The target is a bacterial SAM-dependent methyltransferase.

Target sequence: MKTQSIPYSDFAEQNRIEMVDFYNEATEDYEFWSSDYNMHFGYFIPFKTNPFKRDSMLNEMNNQVTKRLNIGKTKNRLIDLGCGMGATMRYTLEHYKNVVAYGVTLSDFQVKKGNELLEGKNGIILKENYNNTSFQSDSFDSAVAIESFCHSGHNFNSLKEMHRLLKPGGRFVMADAFLKKDRSRLCKGGKFAYNKLCNHWSLEKLETHQRITENLKELGFTNIKVEDVSMRVAPSVLHVPFAILGFIFKKIFGFKNLKRESLHNLKGSFYALLSGLLLKSFGYYIISATKR

Starting minibinder: MARVTLRFDMRRPLRPGRVIAVEVEILVDGEWQTYLGTAEIDPDDPGSYIFHEGAKPLPEDVVVYQPAGTPRPRTIEIPEDVEVREPKVI

This is the structural model for those sequences.
């Protein structure tokens, strides 16, 4: 019986050495933004968070998202739809002892590294498409999507799958960037920034928060709350130019070439900053809802 | 020695190469503990499943037993000295 002692990633020793070198280099890239591998923007609170310490605001975003889940004292099964390296999962498991956490991502690297970072914790990351998972209906008490649904254009299929996964009475919390008005109504500068952001961050599109609310209502969600938190997120966005400069300096000092994916992410980060300067066109929102 | 028998509802086909998430609760030292893992079809014996522990390993005295070729669960045998609840496919 080939049982529980077989590692998922056990390969020939030579291939393992090459894979370790690859993962270490990618890990350094992600660590530069966050030592806890938070792959999202932060939340600023005057006199609570330090606007010069990115991780302080990143962990506060995790706090703001998880607080809106209304996690009680009974067992809570949480799913993170587009979990990245699992930082929100780890935050939640550390702060809520009655939680078990599941995460989905399409990245083999994130699955491997994220599960390593979960060692000893009640979380697991699977390689799955959040538009169509293998999980059973009505299995989760909580669902989160932090800066993930934008990669599929906030389409109805993502919301429908999230709805399917939640138990009746389950809570959904999303934190993401949205258009404040339809793309056709953006000014020339807004359209330029929108197109550059979508291209460089591989976003299919950004949707309006009104359309998301309409879709949630169509699915039968109740207690829908839409909060514009753009000004809370803005301090972490202002870190982007300094993070770009620091990352470039680290690569030059370490005599390392920029990878194509790293350069693509750097360009996307620049256009995210430019889009932030057009606050009339874009906003960052936290949206929460309850499945009836 | 404790034995946890995983019960799968196999009315819906599990495709080769696809994993399912499995969850079990075991009473350990007076406290209920949740353990996560995955199961997949054994590629060398398609009538059998392979269970993979999650990041939190099972208690050392707990053995996971997965009867091969069982299309529908019947009575689950739970060892006398282990309290188990909610063995679930997620």

All structures and effects on binding described here are computed predictions, presumably reasonable but not measured.

## Variant 1: R18K, K56R

In the starting design, our first reference, binder loop residue Arg18 forms a salt bridge with target Glu128 and rests on Ser134, while Lys56 grazes the target's Gly120–Asn122 loop. With R18K and K56R, predicted binding stays about level, so neither is kept. Lys18 preserves the bridge, and Arg56 makes a backbone hydrogen bond with target Lys121. Both retain their positive charge, which may explain the tie.

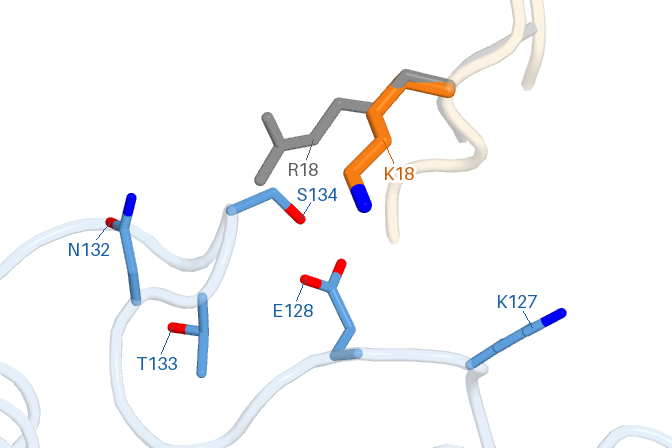
R18K near target Glu128 and Ser134, with the old side chain gray, the new one orange and target residues blue. These views use one predicted model apiece and draw its polar contacts as dashes; a bond that most other predictions lack is treated as absent in the text.

## Variant 2: E25Y, T34Y

On neighboring binder strands, Glu25 pairs with target Lys75, and Thr34 touches target Val100 and hydrogen-bonds to Asn122 through the backbone. This variant's affinity probably sinks far below the reference. No reliable binding pose emerges, so the lost charge and the added bulk are both only suspects.

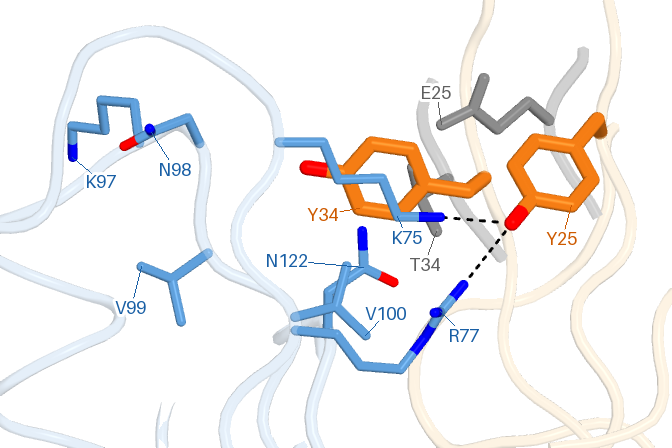
T34Y and E25Y near target Lys75, Val100 and Asn122.

## Variant 3: R11E, A68S, R74L, K88R

Consider four replacements in binder loops. Arg11, Ala68 and Arg74 have no lasting target contact, and Lys88 sits near the like-charged target Arg77. Together they help predicted binding, and this variant becomes the reference. Glu11 now lies against target Gln136, with a backbone hydrogen bond, while Ser68 and Leu74 make no lasting contact and Arg88 still faces Arg77. The Gln136 contact is a plausible cause, but no replacement is isolated.

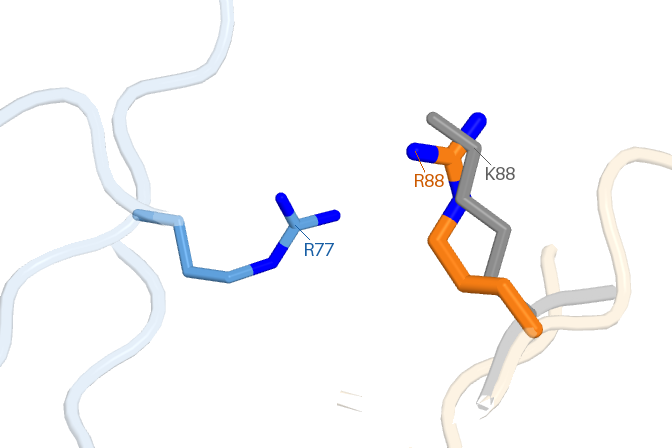
K88R beside target Arg77.

## Variant 4: T38N, K56L

Binder strand residue Thr38 rests against target Ile124, and Lys56 skims the target's Gly120–Asn122 loop. Relative to the reference, modelled binding deteriorates. Asn38 still meets Ile124, and Leu56 settles against target Gly120 and Asn122, so the contacts do not explain the decline.

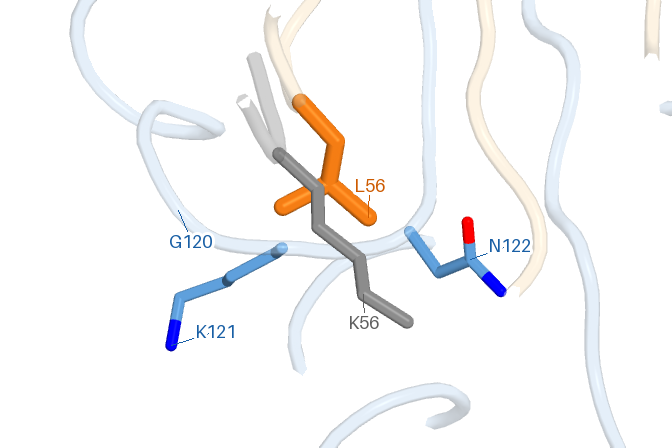
K56L beside target Gly120, Lys121 and Asn122.

## Variant 5: E23P, A55G

Binder strand residue Glu23 forms salt bridges with target Lys75 and Arg77 and a hydrogen bond with Tyr102. Binder loop residue Ala55 touches target Leu118 and Glu119 and bonds to Gly120, backbone to backbone. Affinity probably falls far below the reference. Pro23 only brushes Arg77 and Tyr102, and Gly55 keeps just the backbone bond. Either loss could matter, and proline also fits strands poorly.

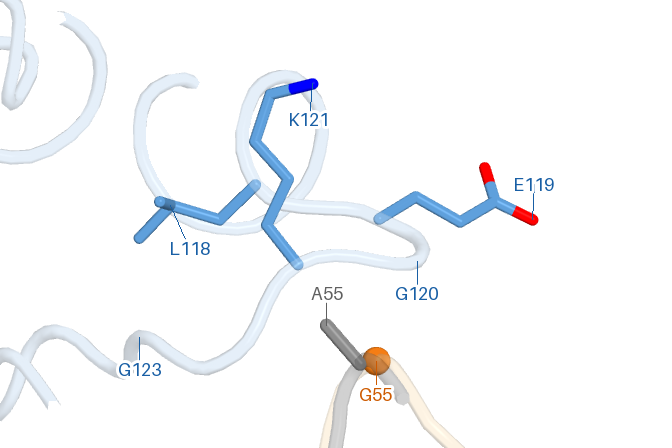
A55G near target Leu118, Glu119 and Gly120.

## Variant 6: D9S, K56T, R88G, I90T

The binder's last residue, Ile90, nestles among target Arg77, Tyr102, Phe135 and Phe140. Binder Arg88 is near Arg77, while Asp9 and Lys56 graze target Gln136 and the Gly120 loop, respectively. These replacements badly hurt predicted binding. Ser9 and Thr56 remain marginal, Gly88 and Thr90 lose contact, and binder Thr34 and Val89 lose their backbone bonds. A small polar residue at 90 plausibly fails to hold the aromatic patch.

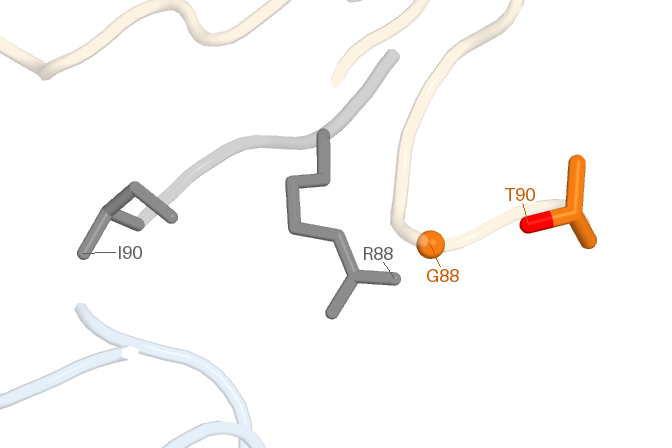
I90T and R88G, with the old binder laid onto the new pose and no target residue close enough to draw.

## Variant 7: A21E, L36F, G37L, I90L

On the binder's strands, Ala21 touches target Tyr102, Leu36 lies across target Val100, Tyr102 and Asn122–Ile124, and Gly37 grazes Ile124. Binder Ile90 occupies the aromatic patch. Computed binding deteriorates sharply, and the binder cannot be placed reliably. Enlarging the strand residues may crowd a close-fitting surface, though no single replacement can be blamed.

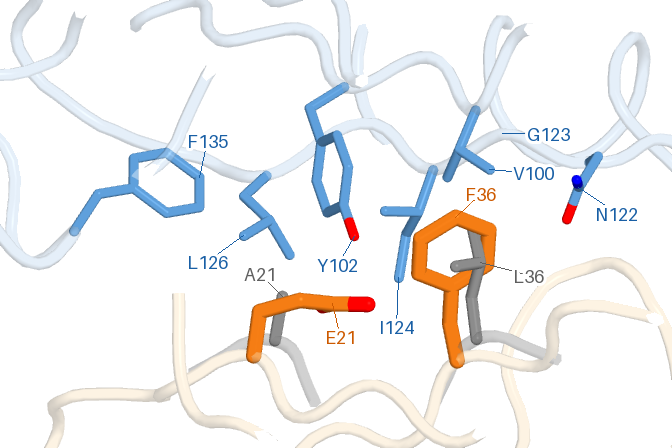
L36F and A21E near target Val100, Tyr102 and Ile124.

## Variant 8: R12Q, E23L

Binder loop residue Arg12 hydrogen-bonds to the backbone of target Thr133 and Ser134, near the like-charged Arg164. Binder Glu23 engages target Lys75, Arg77 and Tyr102. Expected affinity drops far below the reference. Gln12 loses contact, and Leu23 merely brushes Arg77 and Tyr102. Leucine matches glutamate roughly in size but cannot pair with a charge, a likely cost that a new bridge from binder Glu86 to Lys75 does not offset.

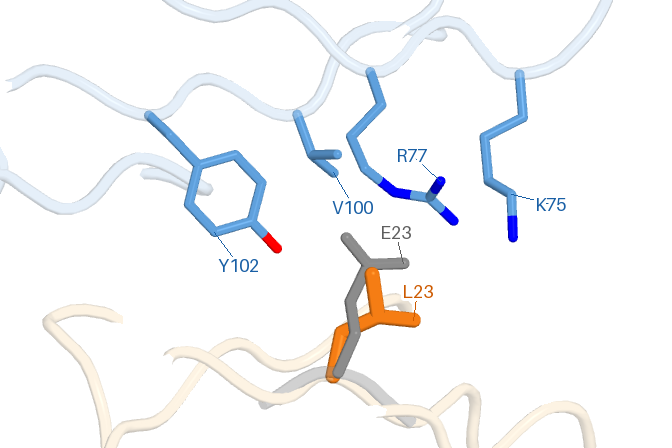
E23L near target Lys75, Arg77 and Tyr102.

## Variant 9: L36V, V89A

Now take two smaller side chains. Binder Leu36 spans the target surface from Val100 to Ile124, and Val89 touches target Gln136 and bonds to it through the backbone. Predicted binding hardly changes, and the reference stands. Val36 retains only Tyr102, and Ala89 keeps the hydrogen bond. These may be the contacts that matter most here, and a backbone bond needs no particular side chain.

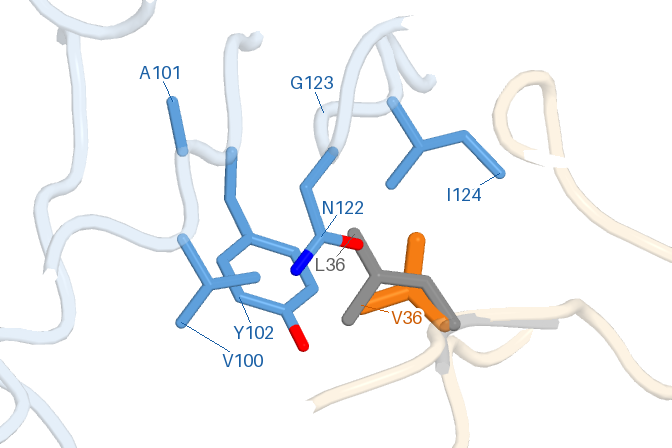
L36V near target Val100, Tyr102 and Ile124.

## Variant 10: R88Q, I90N

Binder Arg88 neighbors target Arg77, and Ile90 sits against the target's aromatic patch. Relative to the reference, modelled binding weakens. Gln88 removes the like-charge pairing, and Asn90 still reaches Arg77, Tyr102 and Phe135, even hydrogen-bonding to Tyr102, but loses Phe140. The patch probably prefers a hydrophobic partner to a polar one.

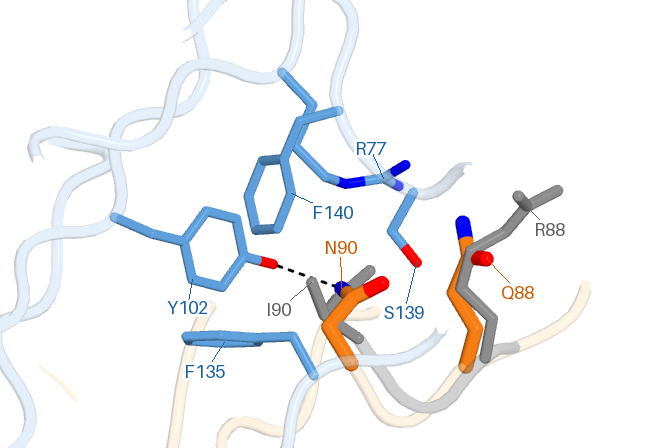
I90N and R88Q near target Arg77, Tyr102, Phe135 and Phe140.

## Variant 11: D9E, M10K, L36F, K56N

Binder Asp9 and Met10 graze target Gln136, Lys56 skims the Gly120 loop, and Leu36 covers Tyr102 and its neighbors. Affinity probably ends up far below the reference. The new loop residues remain peripheral, but Phe36 loses Tyr102, and binder Thr34 loses its bond to target Asn122. Since valine is tolerated at 36, the ring may be too bulky, though it is never tested alone.

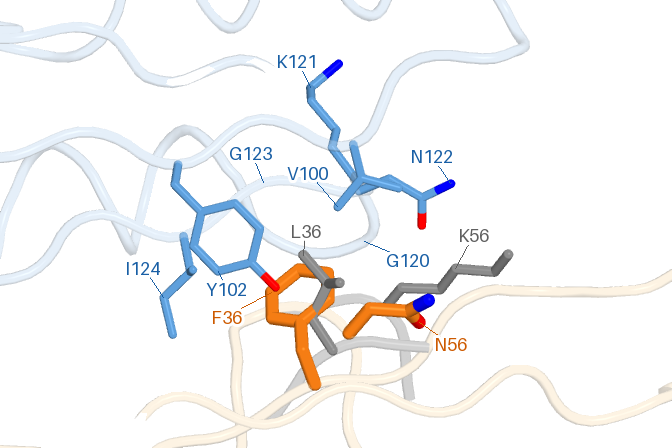
L36F and K56N near target Tyr102, Asn122 and Ile124.

## Variant 12: R18Y, E23R, Y35E, R88K

In the current reference, binder Arg18 only grazes target Ser134, and Tyr35 grazes target Asn122. Binder Glu23 bridges to target Lys75 and Arg77, with Arg88 also near Arg77. The replacements greatly hurt predicted binding, leaving no trustworthy pose. Arg23 would put a positive charge against a positive target site, making repulsion a likely contributor.

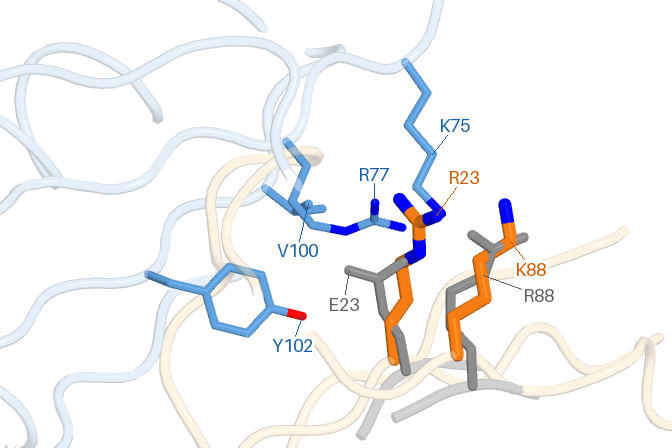
E23R and R88K, laid onto the earlier design's pose, near target Lys75 and Arg77.

## Variant 13: E11R, R18I, E23D, V89T

Binder Glu11 and Val89 both hold target Gln136, Arg18 brushes target Ser134, and Glu23 reaches target Lys75, Arg77 and Tyr102. Computed binding declines. Ile18 now touches Gln136, but Arg11 and Thr89 largely let go of it, and binder Ile90 loses Tyr102. Asp23 keeps only Arg77, suggesting that the shorter acid lacks glutamate's reach.

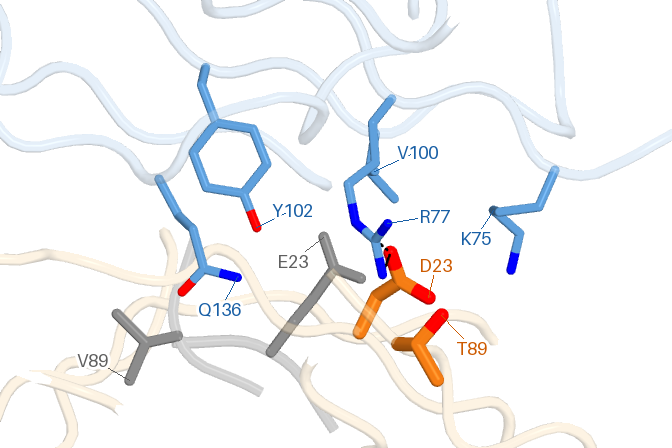
E23D and V89T near target Lys75, Arg77, Tyr102 and Gln136.

## Variant 14: V4K, R18K

Binder Val4, on the first strand, has no lasting target contact, and Arg18 only brushes target Ser134. Affinity probably rises above the reference, and this variant takes its place. Lys4 makes no lasting contact either, while Lys18 forms a salt bridge with target Glu128. R18K may help now, unlike in variant 1, because Arg18 no longer makes that bridge, although V4K could also contribute.

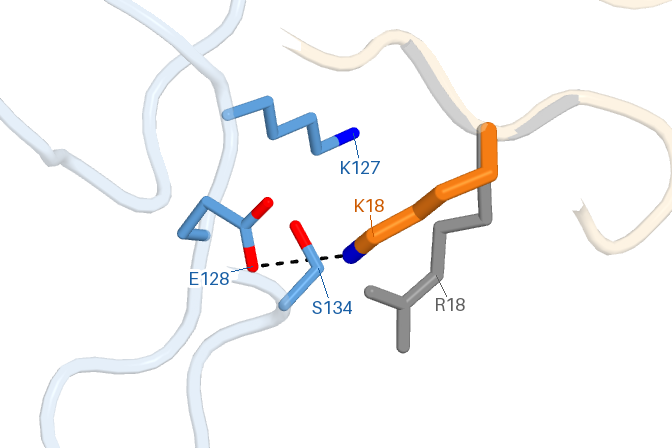
R18K near target Lys127, Glu128 and Ser134.

## Variant 15: E23M, R88H

Consider again binder Glu23, engaged with target Lys75, Arg77 and Tyr102, and Arg88, close to Arg77. These replacements hurt predicted binding severely. Met23 and His88 make only glancing contacts, and binder Leu36 slips off Tyr102. Losing the negative charge at 23 is again the likely reason.

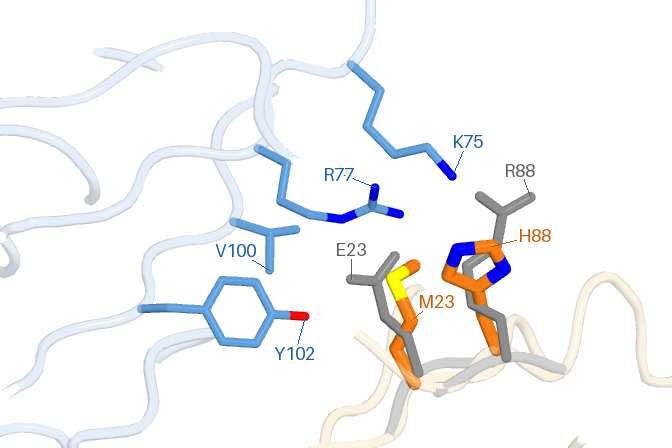
E23M and R88H near target Lys75, Arg77 and Tyr102.

## What the target wants

The best design is variant 14, which carries V4K, R11E, R18K, A68S, R74L and K88R and is predicted to bind far better than the start.

Final sequence: MARKTLRFDMERPLRPGKVIAVEVEILVDGEWQTYLGTAEIDPDDPGSYIFHEGAKPLPEDVVVYQPSGTPRPLTIEIPEDVEVREPRVI

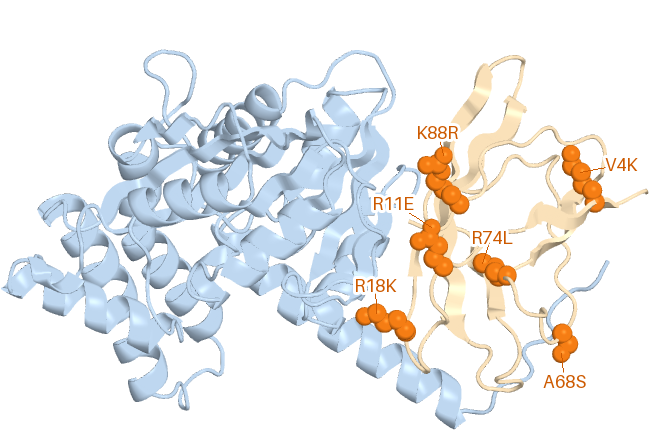
The final complex, with the target pale blue, the binder pale orange and side chains that differ from the start as orange spheres.

The predictions favor glutamate at binder position 23, long enough to join target Lys75, Arg77 and Tyr102, with Glu25 also pairing with Lys75. They favor hydrophobic Ile90 against target Tyr102, Phe135 and Phe140, leucine or valine at 36 against Tyr102, and lysine at 18 facing target Glu128. Compact binder residues Ala21, Thr34, Thr38 and Ala55 complete the fit, and backbone bonds from positions 34, 55 and 89 to target Asn122, Gly120 and Gln136 appear worth preserving.

The predictions argue against removing, shortening or reversing the charged side chain at 23, placing polar residues at 90, and adding bulk at 21, 34, 36 or 37. Because every variant combines replacements, these preferences remain inferences, best supported at position 23.